Interviewer: The target is Gar1, a component of the H/ACA RNA-protein complex from Candidatus Methanomassiliicoccus intestinalis.

Target sequence: MKFLGTVSKINYDGKLIVRGSFAPNPRDRIVDNRNKPVGQVGRVFGPVDSPYILVRPNGKGGMLSLIGKQVYIEEVTYNAKGKRRDRRN

Starting nanobody, numbered sequentially: QVQLVESGGGLVQAGGSLRLSCAASGSTGEILIQGWYRQAPGKQRELVATIDFEGDRHYADSVKGRFTISRDNAKNTVYLQMNSLKPEDTAVYYCRHEIDEGWDIVAYWGQGTQVTVSS

Structure prediction before any mutation:
């Protein structure tokens, strides 16, 4: 898993805003430091060198506990043919 | 809908100062980023300064140390203090807000205010 950034805020509708160290791909999945699912990248906004990432959470529950926590990109494993699973944008 | 109105532009001699204001009105979602852009004739519009919902500020390299972005949330107003102005700062300055409307993040722009710096 690749470090993305720190959860800065949770919007009223439950979306997370992550202060990122880089801009991830729109379909990237987000996990916590225990590799547990957190959500999926939706939008990227803010400065190019210090982006914010809007993350759509996978489910419900106590998302407030994530504020201040580090989150990571779940790495996609390419097969031996260099293919990866198709994802809608 | 959000309306942004800039003021404070004008003609100033090199080395002088101006303070731009951007007043926001209308119904707003959750404001994420507020900022200033500028466009000189024949050039692309470029970022000048931003301030985000956490209060973090960012500046273009060409204005660092000379320009300061600030805001007054009680007045729904964002400011750009421009000091030590140079002829190359001559441009139309635009206010921009990025707002989470729930369904999308939407950018709103002002009409622009002219800043002209004479040598």
């Amino acid at each position: 898993m690749k470090f993305l950034g720190t959860v800065s805020k949770i919007n009223y509708d439950g979306k997370l805003i992550v202060r990122g160290s880089f801009a991830p791909n729109p379909r990237d999945r987000i996990v916590d430091n225990r590799n547990k699912p957190v959500g999926q990248v939706g939008r990227v906004f803010g400065p190019v060198d210090s982006p914010y990432i809007l993350v759509r959470p996978n489910g419900k529950g106590g998302m407030l506990s994530l504020i201040g926590k580090q989150v990571y990109i779940e790495e996609v494993t390419y097969n031996a043919k260099g293919k990866r699973r198709d994802r809608r944008n | 809908q959000v309306q942004l109105v800039e003021s404070g532009g004008g003609l100033v001699q090199a080395g002088g100062s101006l303070r731009l204001s951007c007043a926001a009105s209308g119904s707003t979602g959750e404001i994420l980023i507020q900022g200033w852009y500028r466009q000189a004739p024949g050039k692309q519009r470029e970022l000048v300064a931003t301030i985000d919902f956490e209060g973090d500020r960012h500046y273009a390299d060409s204005v660092k140390g000379r320009f300061t972005i600030s805001r007054d949330n009680a007045k729904n107003t964002v400011y750009l203090q421009m000091n030590s102005l140079k002829p190359e700062d001559t441009a139309v300055y635009y206010c921009r807000h990025e707002i989470d409307e729930g369904w999308d993040i939407v950018a709103y722009w002002g009409q622009g205010t002219q800043v002209t710096v004479s040598s």

Designer: However plausible they seem, all structures and binding effects here are predictions, not measurements.

Interviewer: Is the binder variant p.Thr28Ser/p.Glu54Tyr/p.Asp100Leu a gain, a loss or neutral for binding?

Designer: A predicted gain, so it becomes the parent, the design that edits build on. In CDR3, Asp100 bonded to the target's Asn11 and Lys15 but sat near its like-charged Asp13. Leucine instead packs against target Leu54, and binder Trp103 settles against target Lys15, Leu54 and Val55, suggesting that this patch prefers hydrophobic partners. In CDR2, Tyr54 gives up a hydrogen bond to target Ser8, while CDR1 position 28 makes no lasting contact either way. No substitution can be credited alone.

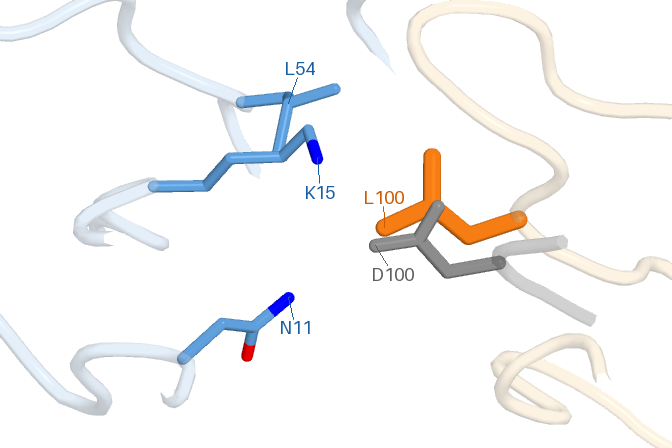
Binder p.Asp100Leu beside target Asn11, Lys15 and Leu54, with the old side chain gray, the new one orange and target residues blue. The close-ups each come from a single predicted structure, whose polar contacts are dashed; the text follows the consensus of the predictions, so the two can differ.

Interviewer: If the parent acquires p.Tyr54Glu/p.Arg57Thr/p.Leu100Asp, which way does binding move?

Designer: Downward, the prediction says, so the parent stays. Glu54 and Asp100 recover their polar bonds, but Asp100 again neighbors target Asp13, and binder Trp103 loses target Leu54 and Val55. CDR2 position 57 stays clear of the target. The lost packing may outweigh the restored bonds.

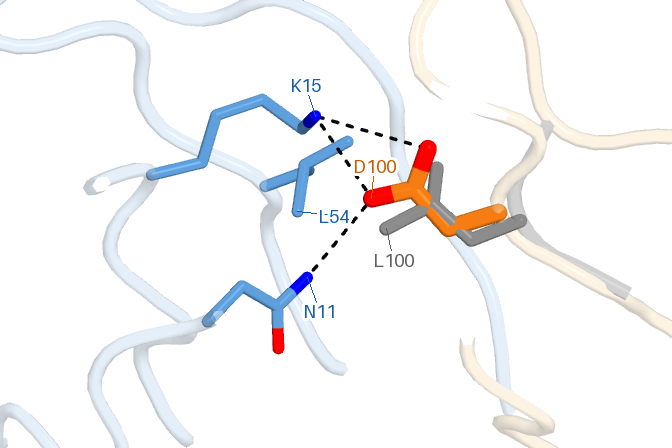
Binder p.Leu100Asp beside target Asn11, Lys15 and Leu54.

Interviewer: Would p.Leu32Met/p.Asp52Phe/p.Leu100Phe make binding worse or better?

Designer: Much worse in the model, with no reliable bound structure, so it is dropped. In the parent, CDR1's Leu32 rests on target Phe45, CDR2's Asp52 hydrogen-bonds to target Tyr52, and Leu100 meets target Leu54. Phenylalanine cannot make aspartate's bond and may crowd either site.

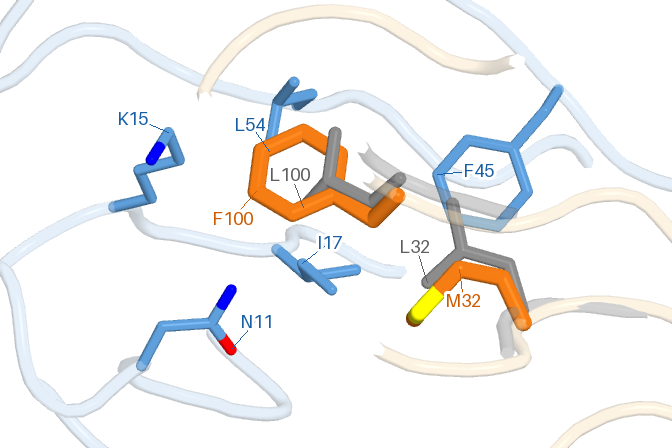
Binder p.Leu100Phe and p.Leu32Met, overlaid on the parent's pose, near target Lys15, Phe45 and Leu54.

Interviewer: Does p.Ala107Pro weaken binding?

Designer: No, predicted binding looks unaffected, and the parent is kept. Neither residue at this CDR3 position holds on to the target. Binder Tyr54 leans more firmly on target Arg19, to no evident benefit.

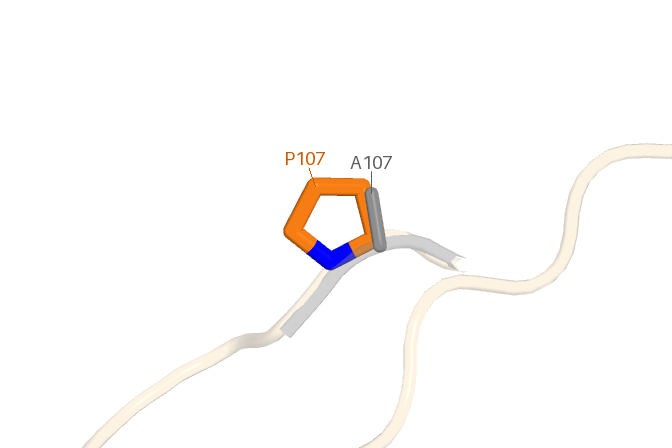
Binder p.Ala107Pro, with no target residue close enough to draw.

Interviewer: What does p.Leu32Lys/p.Asp52Ser/p.Phe53Leu do to the interaction?

Designer: It loosens the modelled interaction sharply, leaving the binder's placement uncertain, and is discarded. The parent's Phe53, in CDR2, nestles among target Lys9, Ile17, Phe45 and Tyr52. Leucine probably fills that space less well, lysine brings charge to a hydrophobic contact, and serine may fall short of target Tyr52.

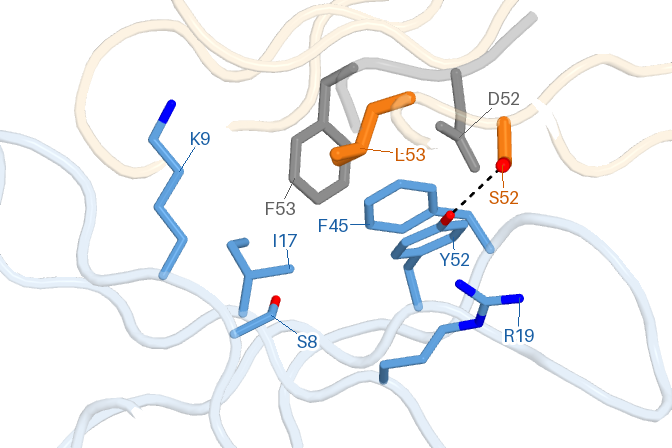
Binder p.Phe53Leu and p.Asp52Ser near target Lys9, Ile17, Arg19, Phe45 and Tyr52.

Interviewer: How would you label p.Leu32Pro/p.Phe53Val/p.Tyr54Gly: gain, loss or neutral?

Designer: A large predicted loss, so the parent stands. No trustworthy complex emerges. Both residues that lean on target Phe45 shrink, and proline and glycine may reshape their loops. Tyr54 only grazed target Arg19 and Tyr52, so its contacts probably matter least.

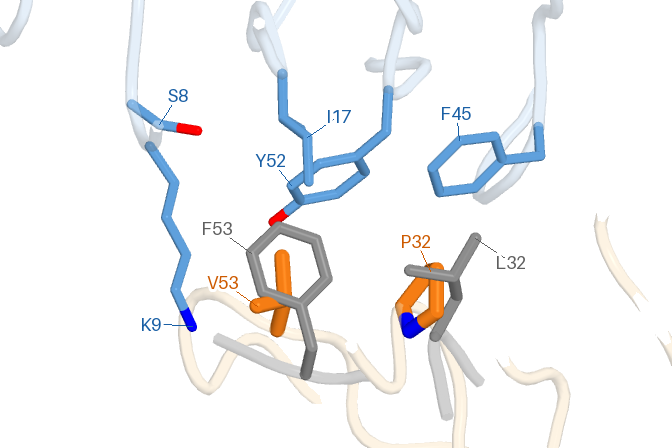
Binder p.Phe53Val and p.Leu32Pro near target Lys9, Ile17, Phe45 and Tyr52.

Interviewer: Suppose the parent takes p.Leu32Arg/p.Ile33Pro/p.Asp52Ser. Where does binding go?

Designer: Far downward, most likely, and none of these is kept. The model finds no convincing fit. Binder Leu32 and Ile33 together cover target Phe45, and a charged side chain beside a backbone-restricting proline seems a poor substitute. Asp52's bond to target Tyr52 is also at risk.

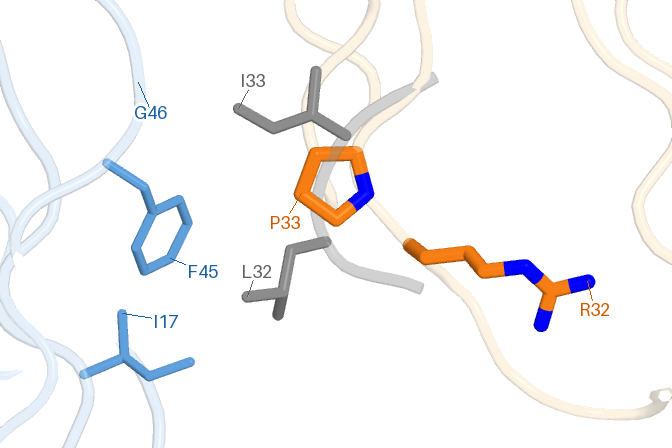
Binder p.Ile33Pro and p.Leu32Arg, overlaid on the parent's pose, near target Ile17, Phe45 and Gly46.

Interviewer: Is the binder worse or better with p.Leu32Ile?

Designer: Far worse by prediction, with no dependable binding arrangement, so Leu32 stays. Isoleucine is just as large and hydrophobic, but branches nearer the backbone. I infer that the contact with target Phe45, or the loop presenting it, needs leucine's particular shape.

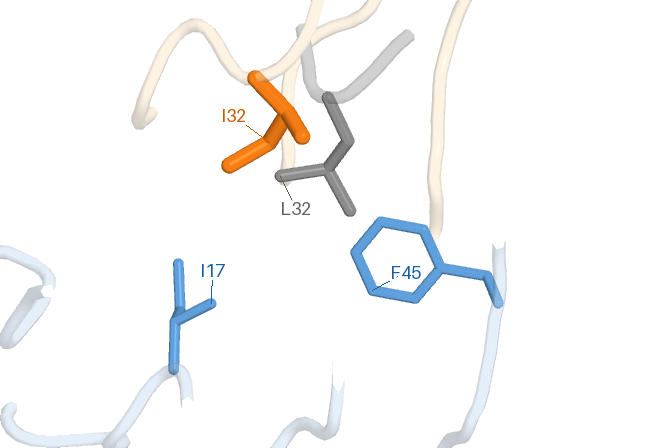
Binder p.Leu32Ile beside target Ile17 and Phe45.

Interviewer: Is binding weakened by p.Ile33Thr/p.Phe53Trp/p.Gly102Glu?

Designer: Yes, heavily in the model, which cannot place the binder with confidence. The parent remains. Threonine brings a hydroxyl to Ile33's contact with target Phe45, and tryptophan may overfill Phe53's space. CDR3's Gly102 only brushes target Lys15, and any attraction glutamate offers there fails to rescue the set.

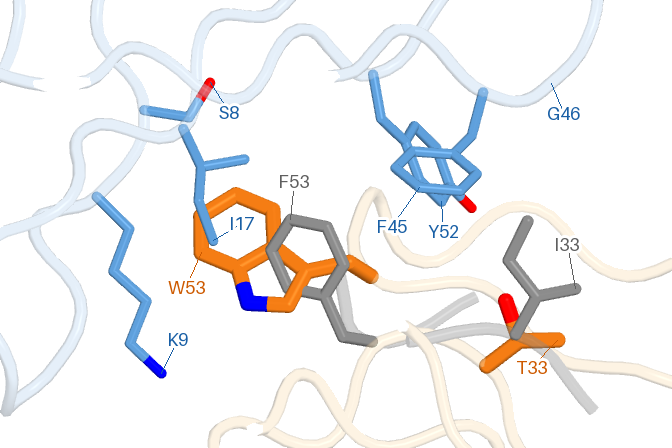
Binder p.Phe53Trp and p.Ile33Thr near target Lys9, Ile17, Phe45 and Tyr52.

Interviewer: Tell me what p.Phe53Tyr does to the interaction.

Designer: It loosens the predicted interaction greatly, leaving no credible complex, so Phe53 is retained. Tyrosine adds only a hydroxyl to the ring lying among target Lys9, Ile17, Phe45 and Tyr52. With smaller and larger replacements also faring badly, albeit in combinations, this looks like a snug, nonpolar site.

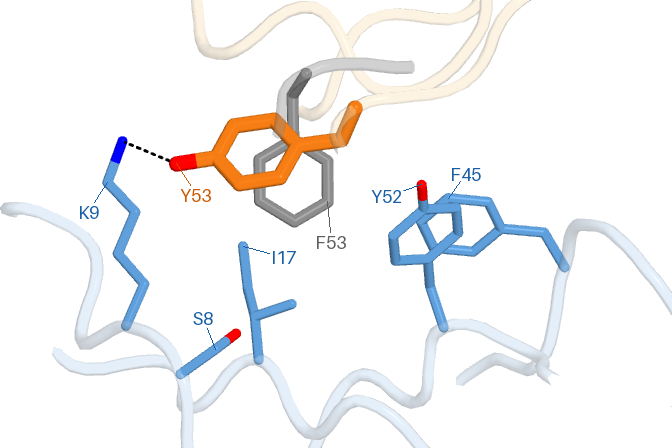
Binder p.Phe53Tyr among target Ser8, Lys9, Ile17, Phe45 and Tyr52.

Interviewer: Gain, loss or neutral for p.Leu32Trp/p.Trp103Tyr/p.Ile105Tyr?

Designer: A large computed loss, with the binding geometry unresolved, and the parent is unchanged. In CDR3, Trp103 spreads across target Lys15 and the strand from Leu54 to Pro57, while Ile105 touches target Arg43 and Phe45. Tyrosine may be too small for the first and too bulky for the second, but replacing Leu32 could be enough by itself.

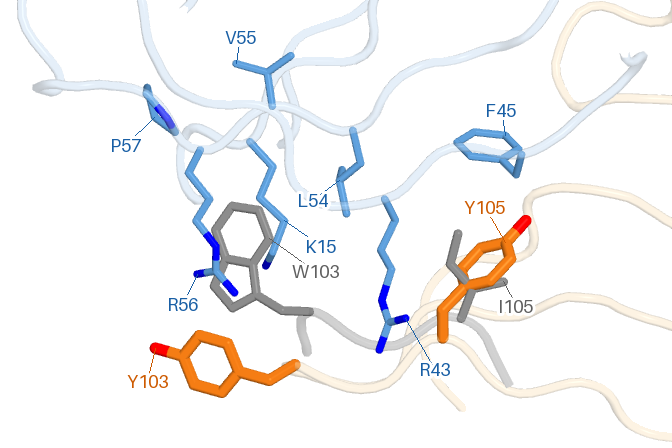
Binder p.Trp103Tyr and p.Ile105Tyr, overlaid on the parent's pose, near target Lys15, Arg43, Phe45 and Leu54 through Pro57.

Interviewer: With p.Tyr54Glu, which direction does binding take?

Designer: Upward, the model expects, and this becomes the parent. Where tyrosine only skimmed the surface, glutamate hydrogen-bonds to target Ser8 and packs against target Tyr52. That suggests the first variant's gain owed more to Leu100 than to Tyr54.

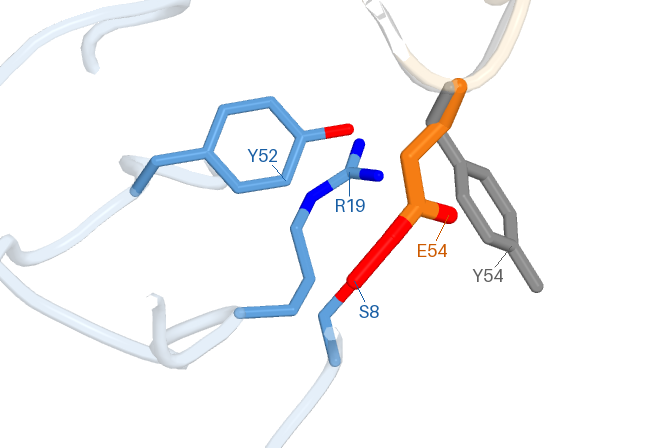
Binder p.Tyr54Glu beside target Ser8, Arg19 and Tyr52.

Interviewer: Would p.Ile33Leu/p.Asp52Lys/p.Phe53Tyr leave the binder worse or better?

Designer: Much worse, as predicted binding goes, so it is set aside. No clear bound structure appears. Tyr53 was already damaging alone. Lysine also reverses the charge of the residue bonded to target Tyr52, and leucine alters the contact with target Phe45, but their effects cannot be separated.

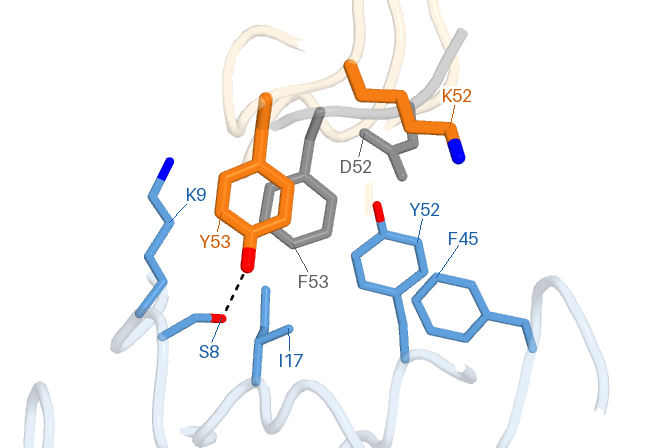
Binder p.Phe53Tyr and p.Asp52Lys near target Lys9, Ile17, Phe45 and Tyr52.

Interviewer: Does p.Gln34Lys/p.Glu54Tyr/p.Ala107Pro weaken binding?

Designer: No, it strengthens predicted binding and becomes the parent. Tyr54 now hydrogen-bonds to the backbone of target Ser8. Binder Leu32 gains target Ile17, Ile33 gains target Tyr52, and framework Leu47 meets target Pro47, although Phe53 loses target Phe45 and Trp103 loses target Val55. Neither CDR1's Lys34 nor Pro107 keeps any target contact, so they may act through loop shape, but the contacts don't settle the cause.

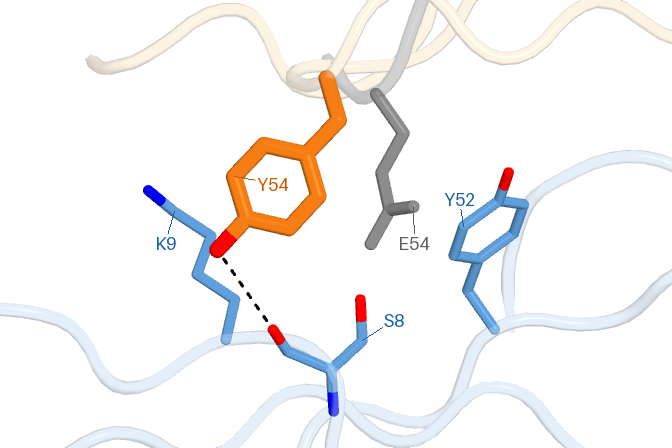
Binder p.Glu54Tyr beside target Ser8, Lys9 and Tyr52.

Interviewer: How does p.Leu32Ile/p.Asp52Arg/p.Trp103Tyr affect the interaction?

Designer: It loosens it severely in the prediction, with no secure placement, so the parent holds. Ile32 was costly alone. Asp52 now forms a salt bridge with target Arg19, which arginine would probably repel, and tyrosine offers less surface than Trp103 for the target strand around Leu54.

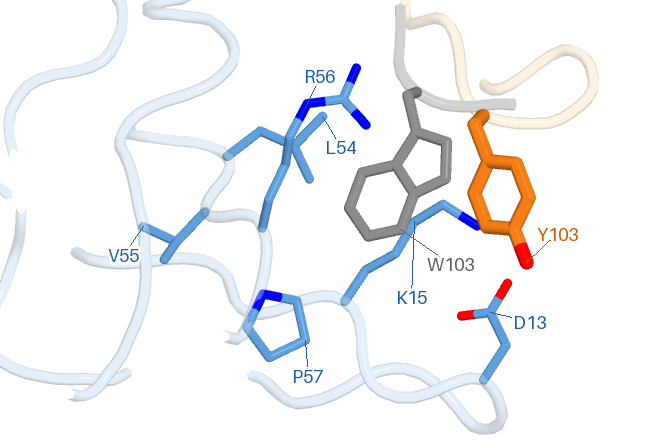
Binder p.Trp103Tyr, overlaid on the parent's pose, near target Asp13, Lys15 and Leu54 through Pro57.

Interviewer: Which label fits p.Tyr54Glu/p.Leu100Asp/p.Pro107Ala: gain, loss or neutral?

Designer: A large predicted loss, without a believable complex, and it is not adopted. Tyr54, which bonded to target Ser8, is replaced, and aspartate displaces the leucine packed against target Lys15 and Leu54. Glu54 and Ala107 both served in an earlier parent, so I suspect Asp100, though it is not isolated here.

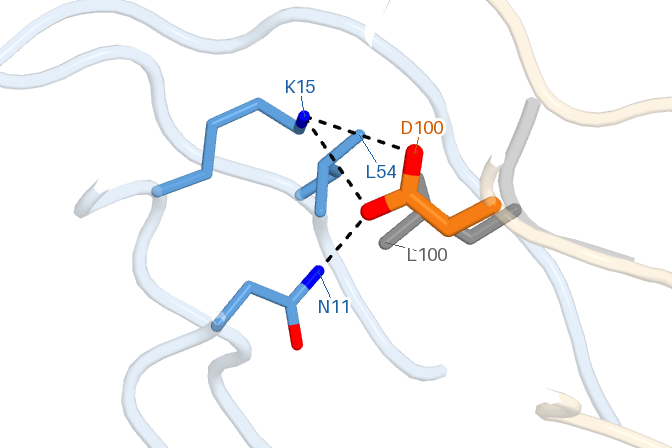
Binder p.Leu100Asp beside target Asn11, Lys15 and Leu54.

Interviewer: If the parent picks up p.Phe53Met/p.Leu100Lys/p.Gly102Phe, where does binding head?

Designer: Steeply downward, most likely, so the parent stays. The model settles on no firm position. Methionine removes the ring lying against target Lys9, Ile17 and Tyr52. Lys100 may repel target Lys15, and phenylalanine may crowd the spot where Gly102 skirted that same lysine.

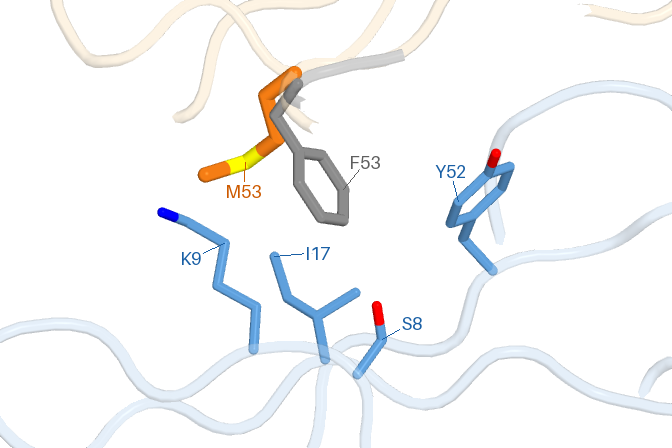
Binder p.Phe53Met, overlaid on the parent's pose, near target Ser8, Lys9, Ile17 and Tyr52.

Interviewer: Which design is best overall?

Designer: The current parent, carrying p.Thr28Ser/p.Gln34Lys/p.Glu54Tyr/p.Asp100Leu/p.Ala107Pro. It is predicted to bind far better than the start, with a confidently modelled interface.

Final sequence: QVQLVESGGGLVQAGGSLRLSCAASGSSGEILIKGWYRQAPGKQRELVATIDFYGDRHYADSVKGRFTISRDNAKNTVYLQMNSLKPEDTAVYYCRHEILEGWDIVPYWGQGTQVTVSS

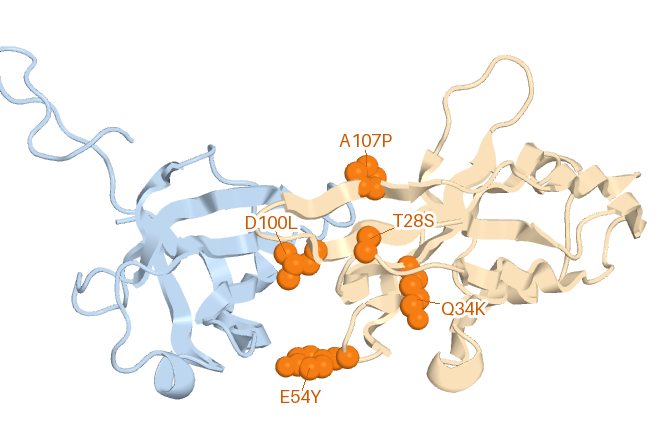
The final complex, with the target pale blue, the binder pale orange and side chains that differ from the start as orange spheres.

Interviewer: What does this target want from a binder?

Designer: The predictions favor closely fitted hydrophobic side chains on its strands. Binder Leu32, Ile33 and Phe53 cover target Ile17, Phe45 and Tyr52, while Leu100, Trp103 and Ile105 gather around target Leu54. Acidic residues meet the surrounding positive charges: binder Glu30 pairs with target Lys9, Asp52 and Asp56 with Arg19, and Asp104 with Arg43. Binder position 54 takes glutamate or tyrosine, depending on context, and does best when bonded to target Ser8.

The evidence is firmest for keeping Leu32 and Phe53, where even conservative single substitutions are predicted to be very costly. From combined substitutions only, the predictions also argue against charge at binder position 100 and against replacing Ile33, Asp52 or Trp103.